Client: The target is the mRNA interferase RelE/StbE from Thermococcus: MSSGGSWVYKLLFHREVLKDMKKIPPETQLRIKQVLQTLKIAPESIHKKPLKGYDDLFSVRVGDYRIIIEPNHEENIIFVWMISHRGKVYERLKRRKGE

My starting design is a 94-residue minibinder: QEEEIIKRVISLIKRLSVSIQEKILAALQANGKDAHMALFDILLEASDDDDDDDDDDEYYNLLTPFQKIIQQDPKAFIEVEDILEEIIKAKKKQ

Co-folded model of the target and the binder:
């Protein structure tokens, strides 16, 4: 178990995540930002589901949306790949990672 | 090389409003090398606040190289911060 200030993760964002967020209603954007802040400061408090078909990716639920992340514990980085409606995650992620 | 990346980032920042430039500088000064999320928030708010959807490439083009500077290049980070501070001071004087 690791916690404390020396454990603060850096969030890095795939370039398309700005566009992902712009498509989401403002009130849901606020909820997503709160979850992202919690991921940065206290990632263990956020439930993360392993993403089917990927060993290193996790899905974080925010209402009907999913934040797809790749934690790198060795470098204390959480890379945010995508924020998408739950029904479109797998399809869109394959294109984004395949690119 | 590093000078080219710095020039690119500064050029992109200059296309943003002075208000956004001030927010970026404040975020760098307050967070140092941990500025990634603050930068993302600033760029997202700027893109939501404009009525111009055709220029979203400014924010898109800025994010990736700026994140690289913050994460990987401490000399470039300091230089970007210093240049941005001077740009803003110059505009406030007239």
């Amino acid at each position: 178990m690791s916690s404390g200030g020396s454990w603060v993760y850096k969030l890095l964002f795939h370039r398309e995540v700005l566009k992902d967020m712009k498509k989401i209603p403002p009130e849901t954007q606020l909820r997503i930002k709160q979850v992202l802040q919690t991921l940065k400061i206290a990632p263990e408090s956020i439930h993360k589901k392993p993403l089917k078909g990927y060993d290193d990716l996790f899905s974080v639920r925010v209402g009907d949306y999913r934040i797809i992340i790749e934690p790198n514990h060795e470098e204390n980085i959480i890379f945010v790949w995508m924020i998408s409606h739950r029904g479109k995650v797998y399809e869109r992620l394959k294109r984004r990672k395949g690119e | 090389q590093e000078e080219e990346i710095i020039k690119r980032v500064i050029s992109l920042i200059k296309r943003l409003s002075v208000s956004i430039q001030e927010k970026i500088l404040a975020a760098l000064q307050a967070n140092g090398k941990d500025a990634h999320m603050a930068l993302f928030d600033i760029l997202l708010e700027a893109s939501d606040d404009d009525d111009d959807d055709d220029d979203d490439d400014e924010y898109y083009n800025l994010l990736t190289p700026f994140q690289k500077i913050i994460q990987q290049d401490p000399k470039a980070f300091i230089e970007v911060e210093d240049i941005l501070e001077e740009i803003i001071k110059a505009k406030k004087k007239q």

How does it sit?

Consultant: Every structure and outcome here is computed, so each verdict reflects a predicted interface rather than an experiment. The binder's third helix lays Met37, Phe40, Leu43 and Leu44 on a hydrophobic patch that includes target Leu11, Phe13, Leu18 and Met21. Its fourth helix adds Tyr60, Leu63 and Gln67, while its loop residue Asp34 pairs with target Lys40. Each variant is built on and compared with the template, meaning the best design so far.

Client: Binder Asp34 makes that salt bridge, and Met37 rests on target Leu11, Leu36 and Gln37. What do Asp34Asn and Met37Lys do together?

Consultant: They are predicted to impair binding severely, and no reliable pose emerges. Removing an acid and placing a positive charge among leucines could both hurt, but their effects cannot be separated.

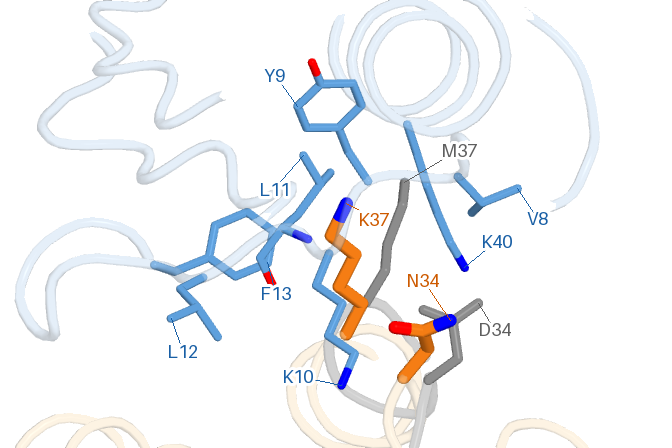
Met37Lys and Asp34Asn overlaid on the template's pose near target Lys10, Leu11 and Lys40, with old side chains gray, new ones orange and target residues blue. In every panel, a dashed line is a polar contact in that particular model; the text follows the consensus of the predictions, so the two can differ.

Client: What about Met37Leu with Leu63Ile? Binder Leu63, in the fourth helix, lies against target Leu18.

Consultant: This pair is predicted to impair binding, leaving the binder's placement uncertain. Both substitutions stay hydrophobic, so shape may matter: leucine is shorter than methionine, and isoleucine branches close to the backbone.

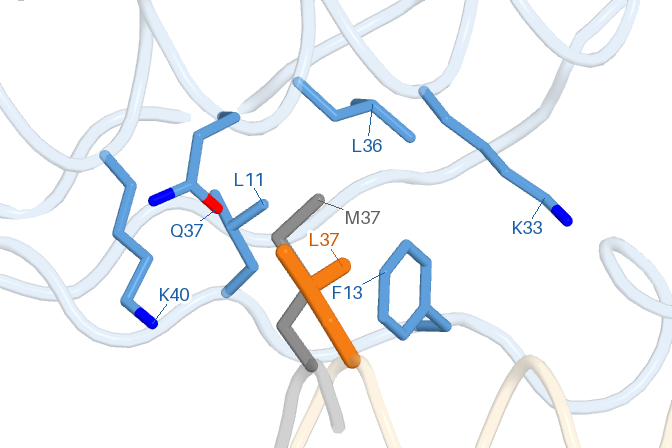
Met37Leu beside target Leu11, Leu36 and Gln37.

Client: And Asp34Trp with Leu43Phe? The binder's aspartate pairs with target Lys40, and its leucine touches target Leu18.

Consultant: The variant is predicted to impair binding and has no dependable pose. Tryptophan cannot form the salt bridge, and phenylalanine might crowd the patch. Either could be responsible.

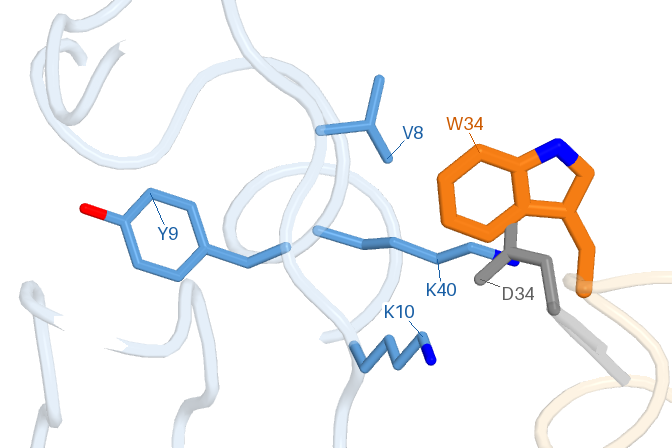
Asp34Trp near target Tyr9, Lys10 and Lys40.

Client: The binder's loop residue Lys33 only grazes target Lys10. How does Lys33Tyr fare?

Consultant: On its own it is predicted to impair binding sharply, with no clear docking. So faint an original contact does not explain the loss, though a bulky ring might suit this loop poorly.

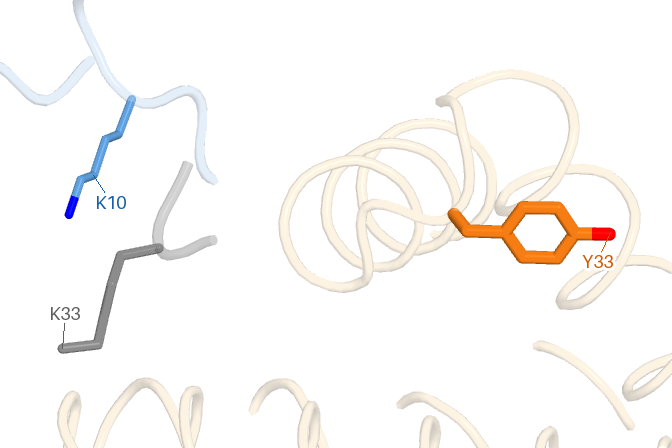
Lys33Tyr overlaid on the template's pose beside target Lys10.

Client: Suppose I combine Met37Leu, Tyr59Met and Gln67His. Binder Met37 sits by target Leu11, Tyr59 brushes target Leu18, and Gln67 contacts target Leu12 while hydrogen-bonding to the Phe13 backbone.

Consultant: That is predicted to impair binding, and the pose is unresolved. Histidine may not reproduce the backbone bond. Met37Leu also appears in a second setback, though never alone.

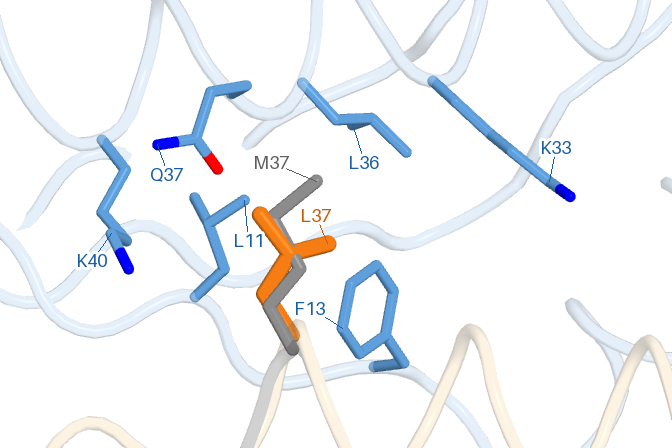
Met37Leu among target Leu11, Phe13, Leu36 and Gln37.

Client: Binder Phe40 nestles among target Phe13, Val17, Leu18 and Met21. What happens with Phe40Val, plus Lys33Ser near target Lys10 and Leu43Tyr at target Leu18?

Consultant: The combination is predicted to impair binding greatly, without a trustworthy pose. Valine probably underfills the space the ring occupies, although the other substitutions may contribute.

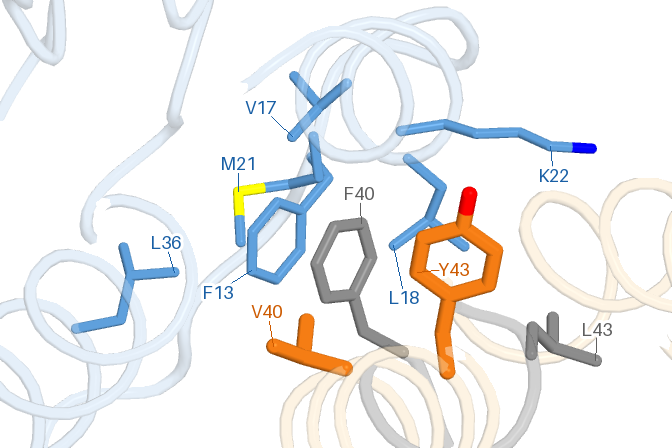
Phe40Val and Leu43Tyr facing target Phe13, Val17, Leu18 and Met21.

Client: How about Phe40Met and Leu63Met? The binder's ring fills that same site, and its leucine shares target Leu18.

Consultant: Together they are predicted to impair binding heavily, and the model cannot place the binder with confidence. Flexible methionines may fit less snugly than the residues they replace, but neither is tested separately.

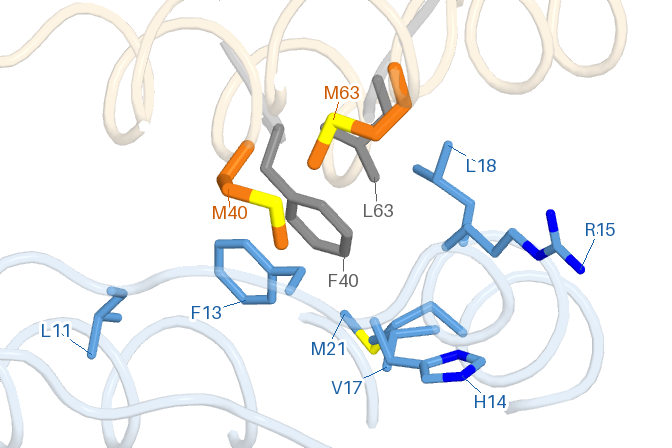
Phe40Met and Leu63Met overlaid on the template's pose near target Phe13, Leu18 and Met21.

Client: What of Glu45Gly, Asp48Glu and Gln67Tyr? Binder Glu45 has no lasting target contact, Asp48 skims target Lys22, and Gln67 bonds to the target's Phe13 backbone.

Consultant: This set is predicted to impair binding by a wide margin, with no settled pose. Glycine could loosen the third helix, and tyrosine could be too large to keep the backbone bond.

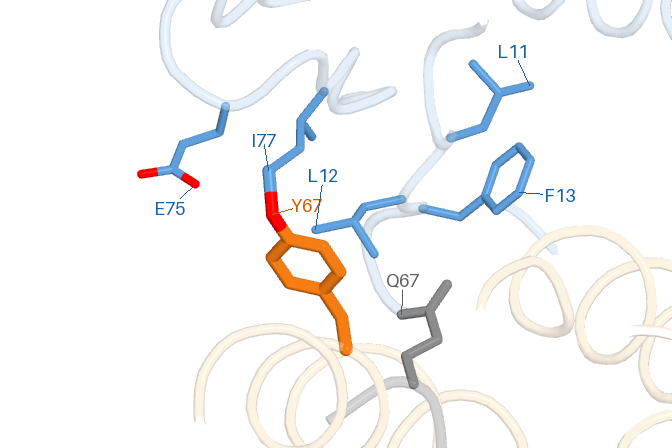
Gln67Tyr near target Leu12, Phe13, Glu75 and Ile77.

Client: What does Asp34Phe do alone, replacing the binder's loop partner for target Lys40?

Consultant: It is predicted to impair binding drastically, and no credible pose remains. All three replacements at this position remove the charge, and all three variants fall behind. I infer that this template needs an acid near target Lys40.

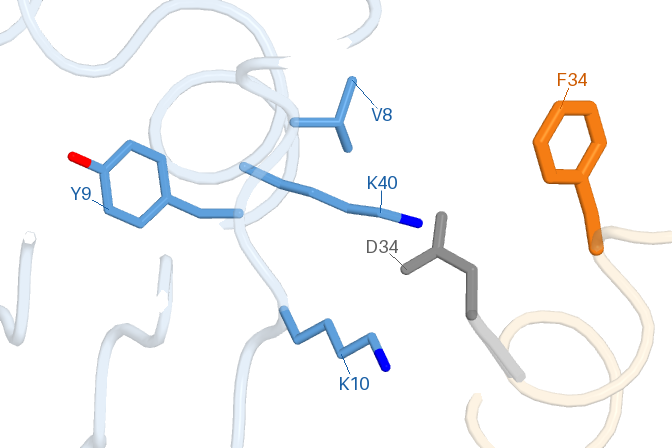
Asp34Phe overlaid on the template's pose near target Tyr9, Lys10 and Lys40.

Client: And Phe40Leu, Asp48Gly and Tyr59Phe? Binder Phe40 occupies the hydrophobic patch, while Asp48 and Tyr59 lightly touch target Lys22 and Leu18, respectively.

Consultant: They are predicted to impair binding strongly, leaving the docking in doubt. Every variant lacking the Phe40 ring suffers badly, which suggests it matters, though each carries other changes, here including a helix-weakening glycine.

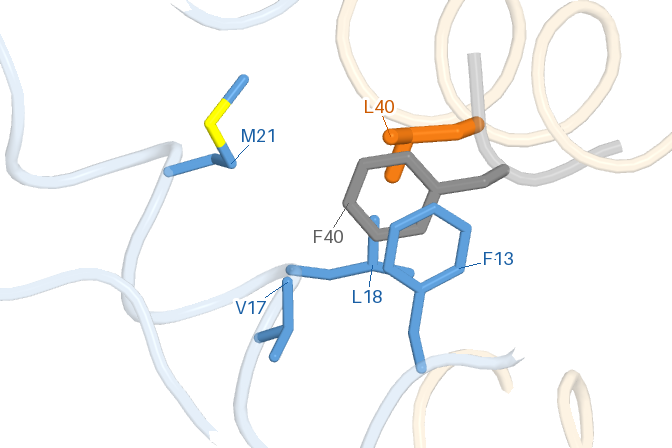
Phe40Leu facing target Phe13, Val17, Leu18 and Met21.

Client: Binder His36, in the third helix, leans on target Lys10 and Leu12. What does His36Asp do?

Consultant: It is predicted to improve binding, and becomes part of the template. Asp36 hydrogen-bonds to the backbone of target Leu11 and forms a salt bridge with target Lys40. Binder Gln67 also gains contact with target Phe13, and Gln71 with target Lys10 and Leu12. A short acid seems to suit this spot because it can satisfy both a backbone group and a positive charge.

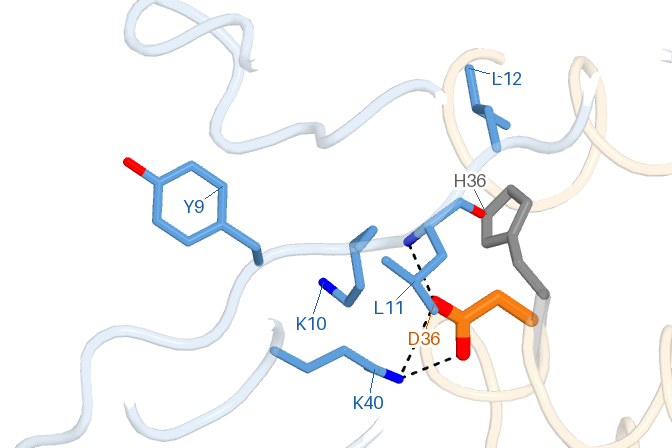
His36Asp among target Lys10, Leu11, Leu12 and Lys40.

Client: Binder Gln67 now touches target Leu12 and Phe13 and keeps its backbone bond. How does Gln67Asn compare?

Consultant: The substitution is predicted to improve binding, so it is carried forward. Asn67 retains the bond and the Leu12 contact, but no longer packs against Phe13. Binder Asp56 now pairs with target Lys22, Leu63 reaches target Arg15, and Ile70 takes over from Gln71 at target Lys10. The shorter amide may let the fourth helix settle more favorably, which the histidine and tyrosine rings might not allow.

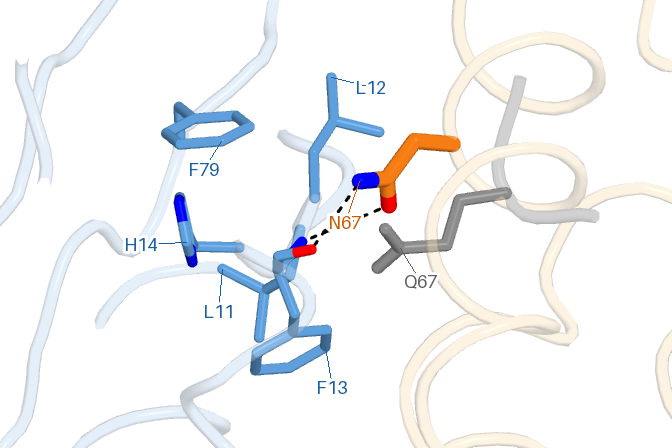
Gln67Asn beside target Leu12 and Phe13.

Client: What about Leu44Ile with Leu63Arg? Binder Leu44 covers target Leu18 and Met21, and Leu63 meets target Phe13, Arg15 and Leu18.

Consultant: These are predicted to impair binding severely, with no convincing pose. Arginine would bring positive charge into a hydrophobic contact beside target Arg15, and isoleucine's branching may also fit poorly.

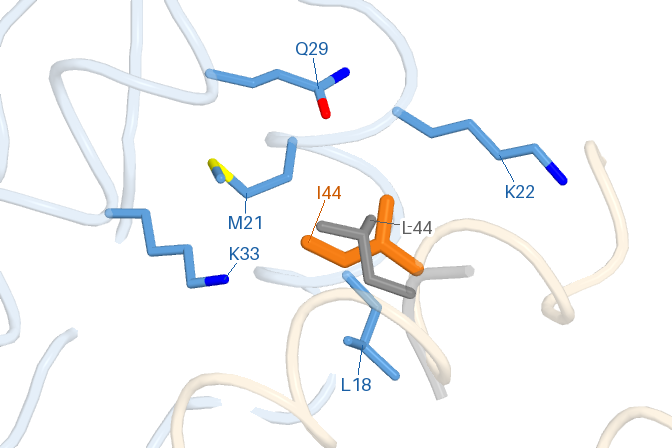
Leu44Ile near target Leu18, Met21 and Lys22.

Client: In this template, binder Lys33 still grazes target Lys10, and Tyr60 lies on target Leu18 and Lys19. What do Lys33Ala and Tyr60Glu give?

Consultant: The pair is predicted to improve binding, and both join the template. Ala33 hydrogen-bonds through its backbone to target Lys10. Glu60 keeps the tyrosine's contacts and adds packing and a salt bridge with target Arg15. Both make the binder less positive against a basic surface, and alanine avoids tyrosine's bulk at position 33. Either or both could account for the gain.

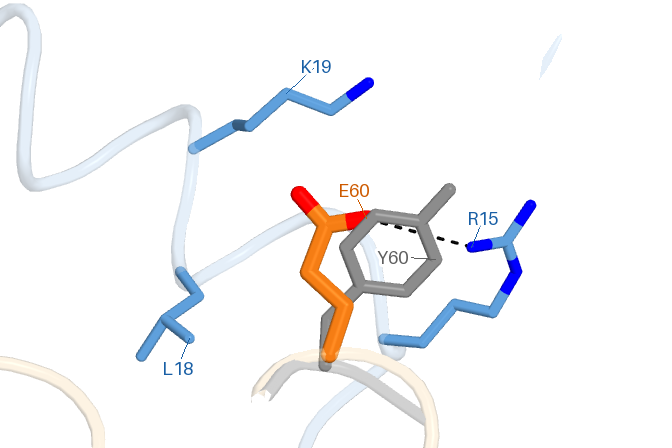
Tyr60Glu beside target Arg15, Leu18 and Lys19.

Client: How do Ser11Glu, Asp48Ser and Asp56Ile fare? Binder Ser11, in the first helix, has no stable target contact. Asp48 brushes target Lys22 and Gln29, and Asp56 forms a salt bridge with that lysine.

Consultant: This variant is predicted to improve binding, and the template takes all three. Glu11 still has no steady partner, and Ser48 only skims target Lys22. Ile56 trades the salt bridge for packing on target Leu18 and Lys19. Extending the hydrophobic contact is a plausible reason, though no variant isolates it.

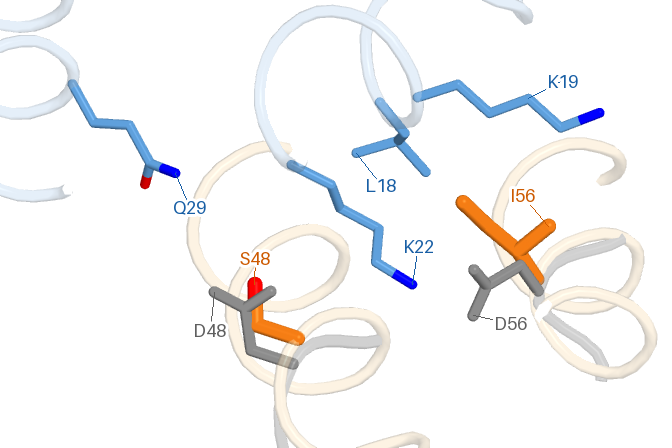
Asp56Ile and Asp48Ser near target Leu18, Lys19, Lys22 and Gln29.

Client: And Ala30Gly, Asp53Glu and Tyr59Leu? Binder Ala30, in the second helix, has no persistent target contact, Asp53 pairs with target Lys22, and Tyr59 just reaches target Leu18.

Consultant: They are predicted to impair binding greatly, and the pose becomes unreliable. Glutamate keeps the charge, so the contacts offer no obvious explanation. Its extra length, the glycine or the lost ring could each play a part.

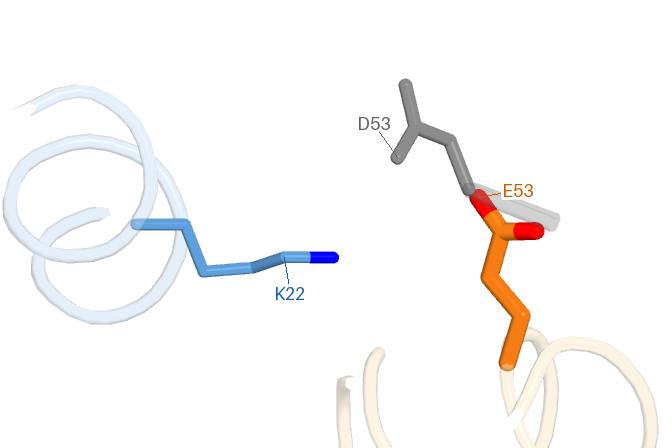
Asp53Glu overlaid on the template's pose beside target Lys22.

Client: Which design comes out best overall?

Consultant: The one carrying Ser11Glu, Lys33Ala, His36Asp, Asp48Ser, Asp56Ile, Tyr60Glu and Gln67Asn. It is predicted to bind far better than the start, with a confidently modelled interface. Its sequence is: QEEEIIKRVIELIKRLSVSIQEKILAALQANGADADMALFDILLEASSDDDDDDDIDEYENLLTPFNKIIQQDPKAFIEVEDILEEIIKAKKKQ

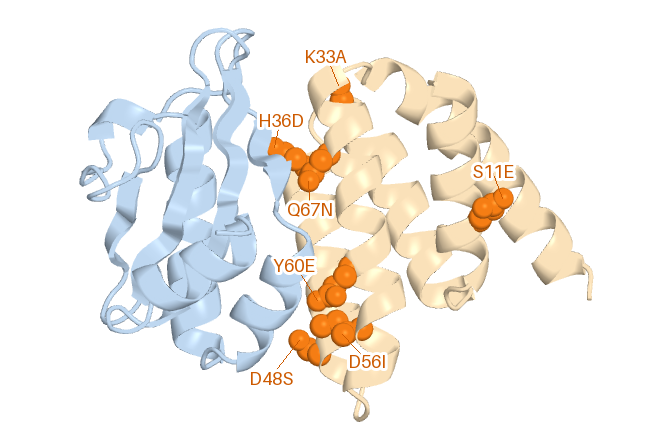
The whole final complex, with the target pale blue, the binder pale orange and side chains that differ from the start as orange spheres.

Client: So what does this target want from a binder?

Consultant: The predictions favor a hydrophobic center edged with acids. Binder Phe40 supplies a ring against target Phe13, Val17, Leu18 and Met21. Leu43, Leu44, Ile56 and Leu63 gather around target Leu18, while Met37 covers target Leu11.

At the edges, binder Asp36 pairs with target Lys40, Asp41 with target Lys33, Asp53 with target Lys22, and Glu60 with target Arg15. Short polar side chains, binder Asp36 and Asn67, bond to the target backbone at Leu11 and Phe13, and each is supported by a single substitution. Binder Ile70 and Gln71 extend the contact over target Leu12.

The predictions argue against tyrosine at binder position 33 and against removing Asp34, although that acid is not among the final design's main contacts. More tentatively, since these changes come in combinations, they disfavor replacing Phe40, reshaping or adding positive charge to the hydrophobic center, putting rings at position 67, and introducing glycine into the helices.